Client: How does an antibody cover a site that mixes acidic side chains, an exposed loop backbone and hydrophobic helical surface? My target is a post-transcriptional regulator from Planococcaceae, and the binder is an antibody Fv.

The target sequence is: MDKGEQALYDKVEMVLDSKVSEFELYHFTTVTKKDLWEFAKVKFWKKKRLDELPLHQIVADLYAISPSTYMSVTQIQQFKSENWFSELKKEDLEQLLNPR

The starting design is: VH: EVQLVESGGGLVQPGGSLRLSCAASGFTFSSAFMNWVRQAPGKGLEWVGQILRKVNSYTTHYAESVKGRFTISRDDSKNSLYLQMNSLKTEDTAVYYCARQYKEGYERSFYWGQGTTVTVSS VL: DIVMTQTPLSLSVTPGQPASISCKSSQSVQLFLGINLLNWVLQKPGQSPQRLIYEASNRESGVPDRFSGSGSGTDFTLKISRVEAEDVGVYYCMQTLIFITFGQGTKLEIK

Folding the sequences together gives this model.
């Protein structure tokens, strides 16, 4: 994690703390802030520069992570190569992340 | 040295109640998730439930087999974990262990007490 | 709930011979970053349980290097390269991703 990314992480760490607490309520007591941060980097910010994103967008994206979405995306990633998200169509990923 | 010492086990009739305690020392008790795990005679380990930390409002979770009958609580000022067992059944006969669980990563975080025996018998 | 299934349930081994225990979970116990939340626990006769392996393959401090864990996702293995008399007891796999659940246990005996 570079110094600019670390500074951003520190700015939003209370959001990550809140999100981890939500995960714990849903029985996920071992998911960490770093795990959720890296999830967000892959799910929301892969092709973006973090230093160019508005802070409110980063906060909104972090709050959007749900335990069910986290598990669904994580399990699909485990059945595919390291580059799985580059092979997924945007529509397919959005369907997984926004279930009916 | 980390220590977890369970107490309060004994013989109780079906339908009765019993309260177990676990005294903790040698670590920052308030930073840990605390668990109860039981083992019926000649059987394997079964998770009973857990209580989270103050930051989690001491949220509790229970195995389905004990939900509604057992209540987990903690007192961080006394480094103590409790299990209130009501409406006891013969199936609740077991050695009861308290177990410490830290949240962080791959830290060595799961430590067991010595256990206390509960016998539910007519 | 995540169901943990161990095989075999009983194992009788001549001292100095290897032993292998399998654990399968009903769903993956792996985090997004690839960490497997799978533990191996030993309960020696008359003792409380103790953790041997965490995160599938990491030995706890003081655990002999003849113990090794491997596997990922849903399939995990504990191996003992050369069984010693002190290794007698019941071995459990334990997942910590969602609540805590244990395998049925594998009783290791010396023949």
């Amino acid at each position: 994690m570079d110094k600019g990314e670390q500074a951003l992480y520190d700015k939003v760490e209370m959001v990550l703390d809140s999100k981890v607490s939500e995960f714990e309520l849903y029985h996920f007591t071992t998911v960490t802030k770093k795990d959720l941060w890296e999830f967000a980097k892959v799910k929301f910010w892969k092709k973006k520069r973090l230093d160019e994103l508005p802070l409110h967008q980063i906060v909104a994206d972090l709050y959007a992570i749900s335990p069910s979405t986290y598990m669904s995306v994580t399990q699909i990633q485990q059945f595919k190569s390291e580059n799985w998200f580059s092979e997924l169509k945007k529509e397919d990923l959005e369907q997984l992340l926004n279930p009916r | 040295e980390v220590q977890l010492v369970e107490s309060g086990g004994g013989l109780v009739q079906p339908g009765g109640s019993l309260r177990l305690s676990c005294a903790a020392s040698g670590f920052t008790f308030s930073s840990a998730f605390m668990n109860w795990v039981r083992q019926a005679p000649g059987k394997g380990l079964e998770w009973v439930g857990q209580i989270l930390r103050k930051v989690n409002s001491y949220t509790t979770h229970y195995a389905e087999s004990v939900k509604g009958r057992f209540t987990i609580s903690r007192d961080d000022s006394k480094n103590s974990l409790y299990l209130q067992m009501n409406s006891l059944k013969t199936e609740d006969t077991a050695v009861y262990y308290c177990a410490r669980q830290y949240k962080e990563g791959y830290e060595r975080s799961f430590y067991w007490g010595q256990g206390t025996t509960v016998t539910v018998s007519s | 709930d995540i169901v943990m299934t161990q095989t075999p349930l009983s194992l009788s081994v001549t001292p100095g011979q290897p032993a292998s225990i399998s654990c399968k979970s009903s769903q993956s116990v792996q985090l997004f970053l690839g960490i497997n939340l799978l533990n191996w626990v030993l309960q020696k006769p008359g003792q409380s349980p103790q953790r041997l392996i965490y995160e599938a393959s990491n030995r706890e401090s003081g655990v002999p290097d003849r113990f090794s864990g491997s596997g990922s996702g849903t399939d995990f293995t504990l191996k003992i390269s050369r069984v010693e008399a002190e290794d007698v007891g019941v071995y459990y796999c334990m997942q910590t991703l969602i609540f805590i659940t244990f395998g049925q246990g594998t009783k290791l005996e010396i023949k």

Consultant: Acidic groups generally suit positive charges or hydrogen-bond donors, exposed backbone needs polar partners, and hydrophobic surface calls for a matching shape. Here the heavy chain meets target E24, both chains meet the target loop from H27 to T32, and light CDR-L1 lies against the helices bearing target F39 and Y70. Numbering is sequential along each chain. Every structure and verdict on binding here comes from computation, with no experiment behind it.

Client: With the starting design as the reference, how does light F32W fare?

Consultant: It is disfavored by the calculation. Light F32 rests against target E38, F39, V42, Y70, T74 and Q77, and its backbone hydrogen-bonds to Y70 and Q77. The tryptophan variant cannot be placed reliably, so it is only an inference that the double ring is too large for this patch.

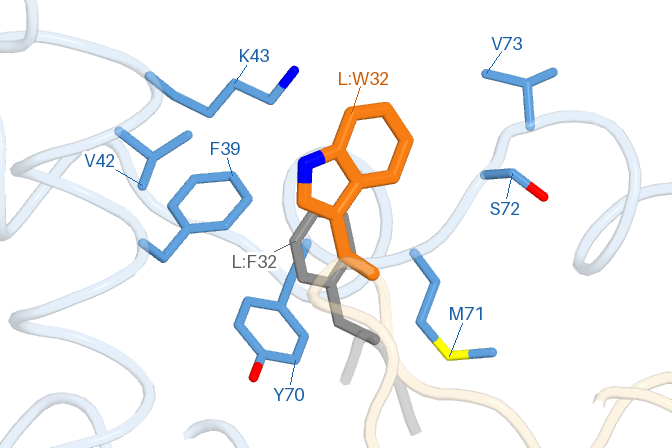
Light F32W is shown near target F39, V42, Y70 and V73, with the old side chain gray, the new one orange and target residues blue. Throughout, dashed lines are the polar contacts of just the one model drawn; the discussion ignores those that don't recur across predictions.

Client: What about light L37Y?

Consultant: The calculation disfavors it. Light L37, in CDR-L1, touches target T30, while the variant has no dependable pose. A rigid aromatic ring may be hard to accommodate beside the target loop.

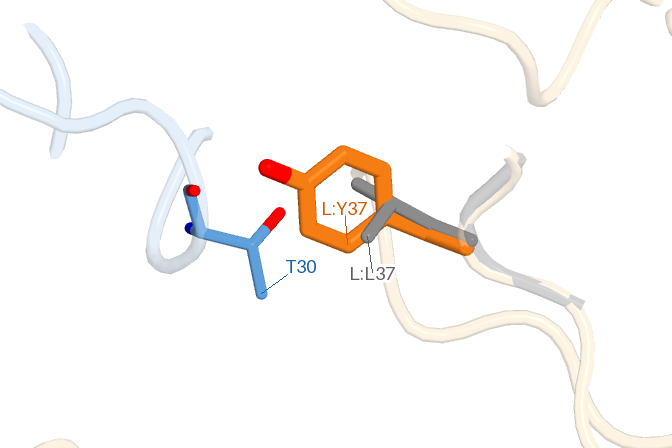
Light L37Y is overlaid on the reference pose beside target T30.

Client: And light L97P, in CDR-L3?

Consultant: That change is strongly disfavored. The leucine lies against target M71, and with proline the model settles on no trustworthy arrangement. Proline restricts the backbone and removes its amide hydrogen, which could distort a loop whose neighboring residues hydrogen-bond to target T30 and H27.

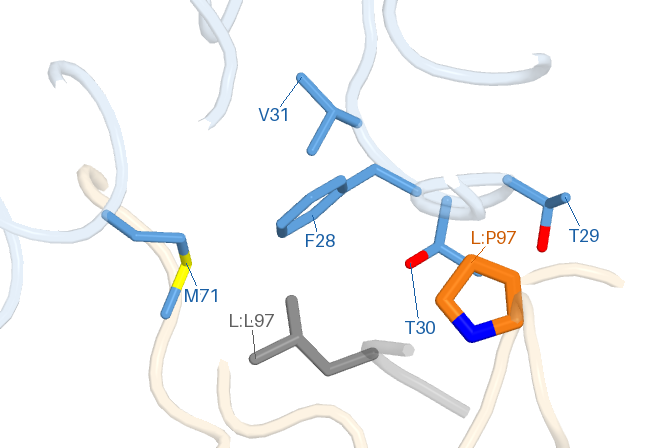
Light L97P is overlaid on the reference pose near target F28, T30 and M71.

Client: What does light L31W do?

Consultant: It is disfavored. Light L31 only grazes target T30, V31, D35, Y70, T74 and Q78, and the variant's placement is too uncertain to describe. With so many neighbors nearby, there may be too little room for tryptophan.

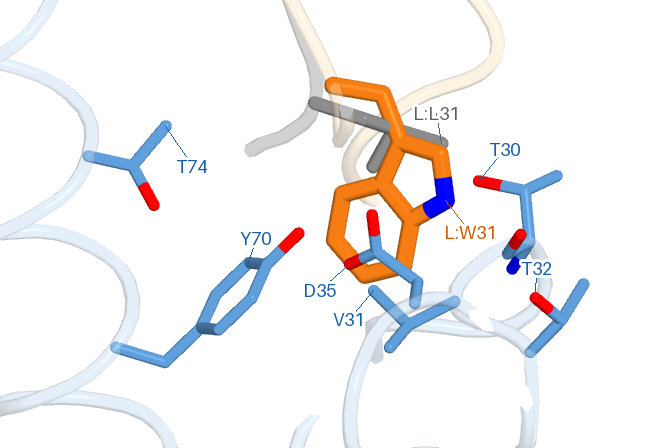
Light L31W is overlaid on the reference pose among target T30, V31, D35, Y70 and T74.

Client: How does light F32L compare?

Consultant: It comes out about level, so the reference stays. Leucine keeps the packing against target F39, V42, T74 and Q77 and adds V73, but gives up E38, Y70 and both backbone hydrogen bonds. Elsewhere, light Q30 loses its bond to target Q78, while heavy Q101 and R108 gain polar contacts, including a salt bridge from R108 to target D35. A smaller hydrophobic side chain seems adequate, perhaps helped by these shifts.

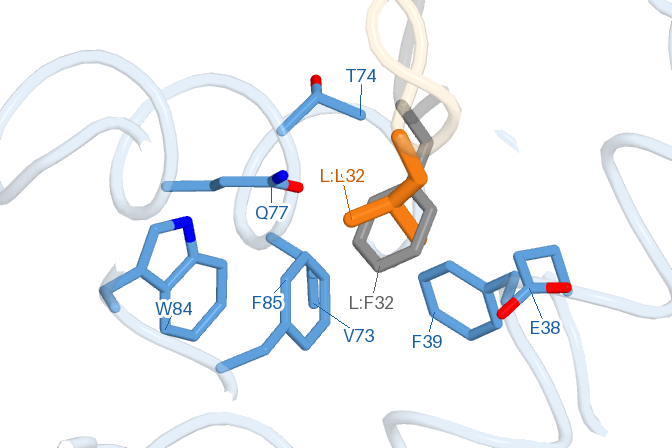
Light F32L is shown with target E38, F39, V73, T74 and Q77.

Client: What happens with heavy Q101N, in CDR-H3?

Consultant: The calculation is indifferent. Both amides merely brush target T29 and T30, so shortening the side chain sacrifices little. Other CDR-H3 residues gain contacts with target T30, V31 and K34, while some packing on target E24, L25 and M71 disappears.

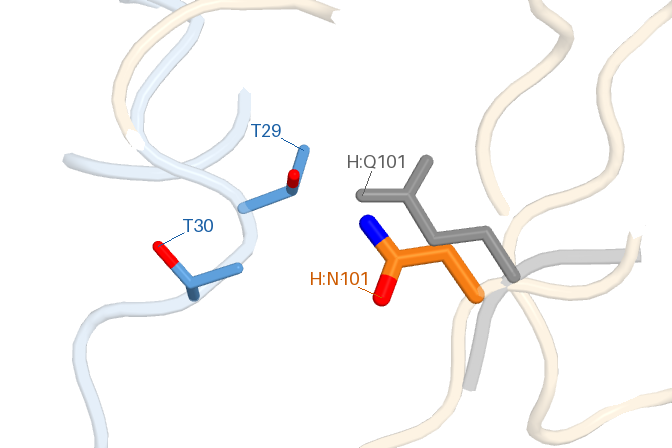
Heavy Q101N is shown beside target T29 and T30.

Client: And light L33Q?

Consultant: It is neither favored nor disfavored. Leucine lies along target K34, D35 and E38, with a backbone hydrogen bond to D35, whereas glutamine retains only the E38 contact. A polar amide may suit this charged surface well enough to offset the loss.

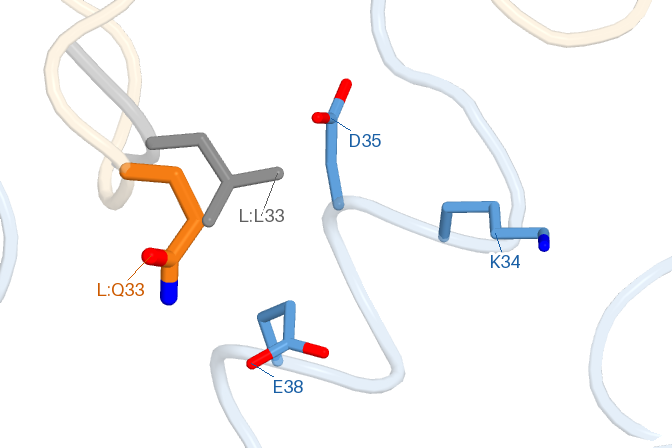
Light L33Q is shown with target K34, D35 and E38.

Client: What if a side chain is removed, with light L37G?

Consultant: The prediction hardly moves. The contact with target T30 goes, as does packing elsewhere on target E24, L25 and M71, while heavy Y106 reaches target K34 and light L31 reaches target Y70. Taken with the tyrosine variant, this suggests that the position tolerates lost bulk more readily than added bulk.

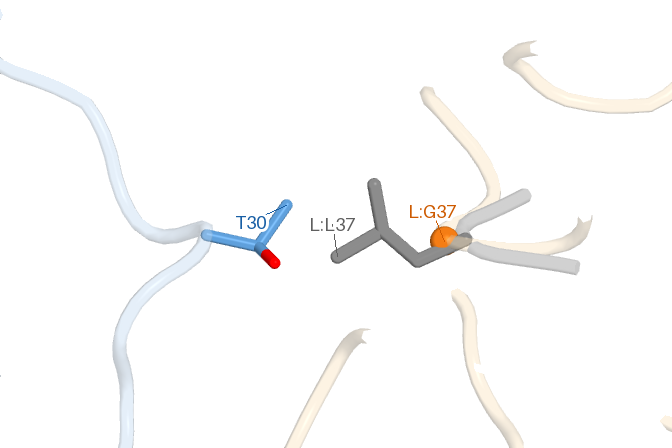
Light L37G is shown next to target T30.

Client: How about light S28T?

Consultant: It roughly ties with the reference. Threonine keeps a hydroxyl and the hydrogen bond to target Q78, and adds packing there to no evident benefit. On the heavy chain, L52 picks up target T29 as F33 leaves target E24.

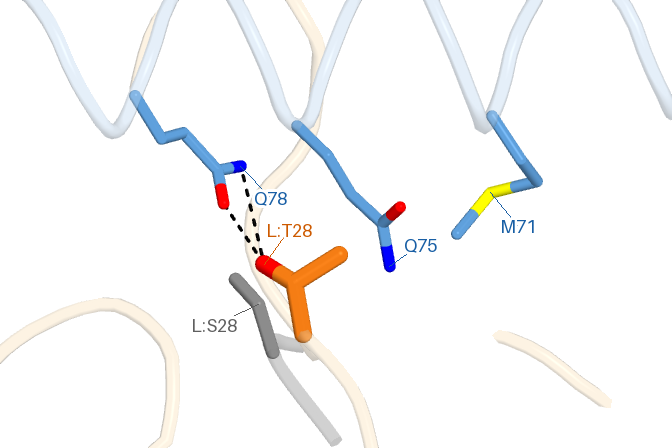
Light S28T is shown near target M71, Q75 and Q78.

Client: What comes of heavy E104Y?

Consultant: It is neutral, and the starting design remains the reference. The glutamate has no consistent partner, whereas tyrosine leans on target T32. Heavy Q101 gains a hydrogen bond to target T29, but heavy K103 loses one to that residue's backbone and light Q30 loses one to target Q78. The gains and losses may cancel.

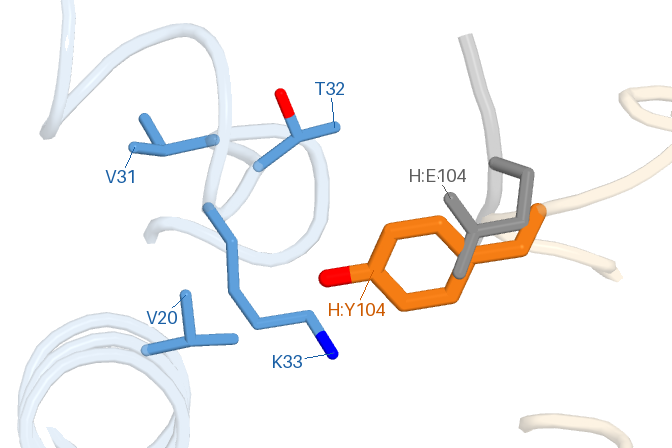
Heavy E104Y is shown with target V20, V31, T32 and K33.

Client: What about light F99L, in CDR-L3?

Consultant: It is strongly favored by the calculation and becomes the reference. Both residues sit against target H27 and share a backbone-to-backbone hydrogen bond with it, while heavy H61 loses its own bond to H27 in the variant. These contacts do not explain so large a gain. Possibly the smaller leucine fits more easily against the target loop.

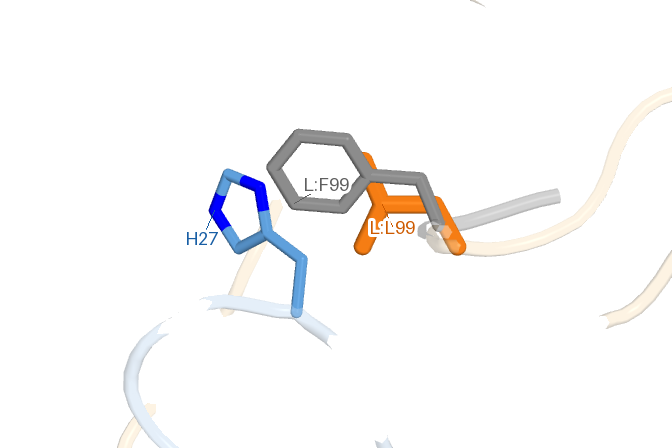
Light F99L is shown against target H27.

Client: With light F99L carried forward, how does heavy L52V do?

Consultant: The calculation strongly disfavors it. In the reference, this CDR-H2 leucine contacts target E24 and L25. Valine scarcely reaches E24, and heavy H61 loses its hydrogen bond to the backbone of target L25. Leucine's extra length probably helps seat this part of the heavy chain on the helix.

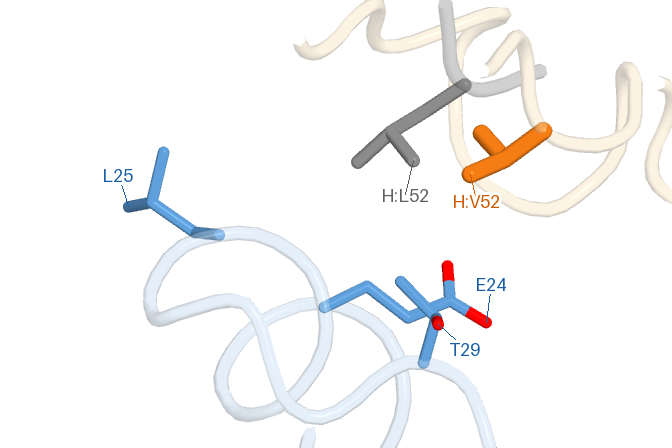
Heavy L52V is shown with target E24, L25 and T29.

Client: And heavy F33I, in CDR-H1?

Consultant: This change is favored and joins light F99L in the reference. Isoleucine touches target E24 and T29, just as phenylalanine does. The new packing is nearby, where heavy N56 meets target S21 and L25 and heavy H61 also meets L25. Removing the ring may let those residues settle closer.

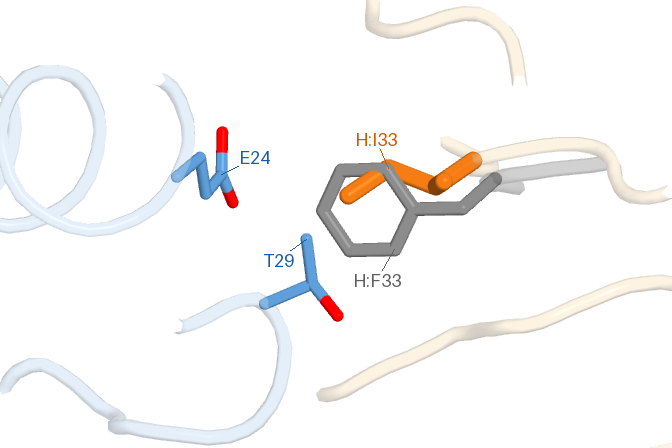
Heavy F33I is shown beside target E24 and T29.

Client: How does light S28N compare with that reference?

Consultant: It is about even and is not kept. Asparagine preserves the hydrogen bond to target Q78 and adds packing on it, as threonine does. Several small polar side chains appear able to serve here.

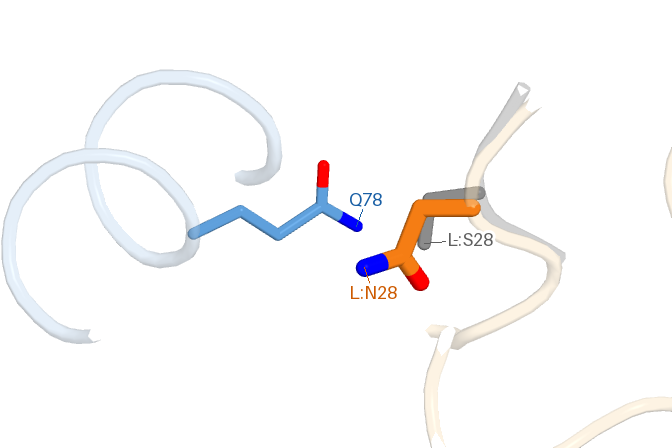
Light S28N is shown next to target Q78.

Client: What does heavy I33V do?

Consultant: It makes little difference, so isoleucine stays. Valine holds target T29 but lets go of E24. Meanwhile heavy V55 gains target S21, and light F32 loses target K43. Compact, branched shape seems to matter more at this position than the E24 contact.

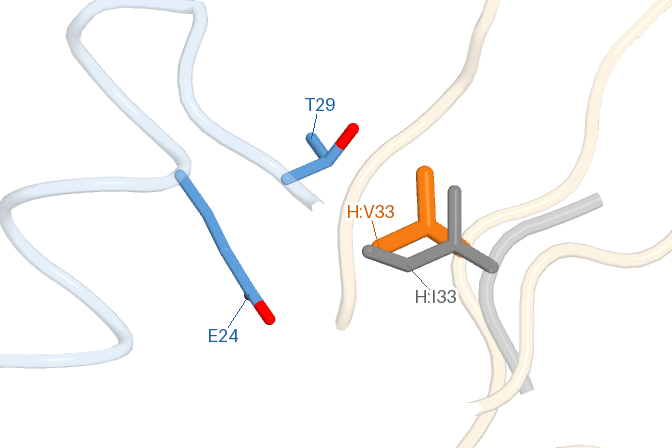
Heavy I33V is shown with target E24 and T29.

Client: What about light L37T?

Consultant: The calculation has no real preference, and leucine is retained. Threonine still rests on target T30. Heavy R108 gains a hydrogen bond to that residue as light T96 loses one, and light L97 slips off target F28. As with glycine, a smaller residue is tolerated.

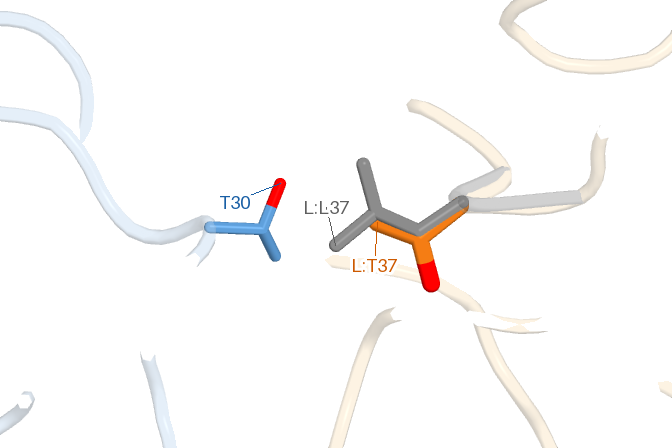
Light L37T is shown beside target T30.

Client: How does light F32G fare?

Consultant: It is disfavored by the calculation. In the reference, the ring spans target F39, V42, K43, Y70, V73, T74 and Q77. Glycine keeps the backbone hydrogen bond to Y70 and adds one to T74, but supplies none of that packing. Light L31 and L33 gain target V31 and V42 respectively, while heavy H61 loses target L25 and light Q30 loses its backbone bond to target Q78. Together with tryptophan and leucine, this points to a patch that needs filling but has a size limit.

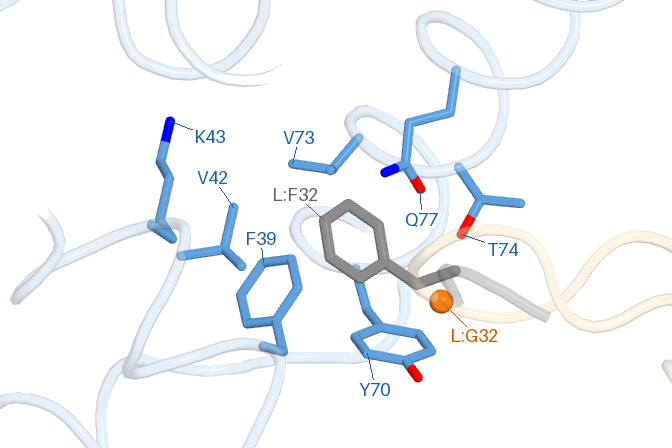
Light F32G is shown among target F39, V42, K43, Y70, V73, T74 and Q77.

Client: Which design ranks highest overall?

Consultant: The one combining heavy F33I/light F99L. The calculation strongly favors it over the start and models its interface with confidence.

Its sequence is: VH: EVQLVESGGGLVQPGGSLRLSCAASGFTFSSAIMNWVRQAPGKGLEWVGQILRKVNSYTTHYAESVKGRFTISRDDSKNSLYLQMNSLKTEDTAVYYCARQYKEGYERSFYWGQGTTVTVSS VL: DIVMTQTPLSLSVTPGQPASISCKSSQSVQLFLGINLLNWVLQKPGQSPQRLIYEASNRESGVPDRFSGSGSGTDFTLKISRVEAEDVGVYYCMQTLILITFGQGTKLEIK

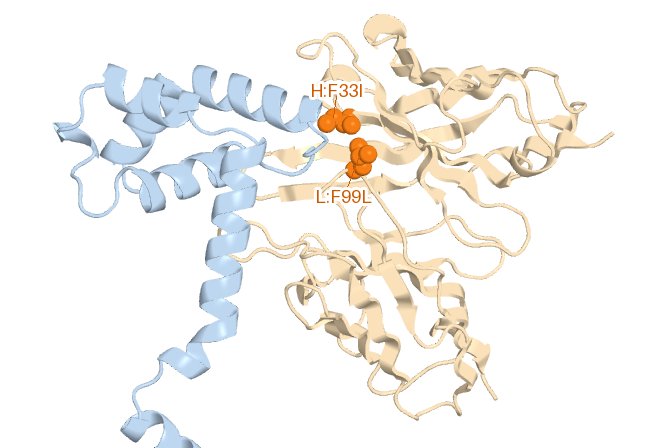
The whole complex is shown with the target pale blue, the binder pale orange and the changed side chains, heavy I33 and light L99, as orange spheres.

Client: So what does this target want from a binder?

Consultant: The predictions favor hydrophobic side chains of carefully matched size. That means leucine over phenylalanine at light 99 against target H27, isoleucine or valine at heavy 33 against target T29, and leucine over valine at heavy 52 against target E24 and L25. At light 32, phenylalanine or leucine suits the patch around target F39 and V42.

In the model, polar contacts surround this packing. Heavy R53 and K103 form salt bridges with target E24, heavy R108 pairs with target D35, and CDR-H3 and CDR-L3 hydrogen-bond to the target loop, though no variant replaces those basic residues. Light 28 accepts serine, threonine or asparagine opposite target Q78, and light 33, heavy 101 and heavy 104 each tolerate the one alternative examined.

For predicted binding, the things to avoid are tryptophan at light 31 or 32, tyrosine at light 37, proline at light 97, glycine at light 32 and a shortened side chain at heavy 52.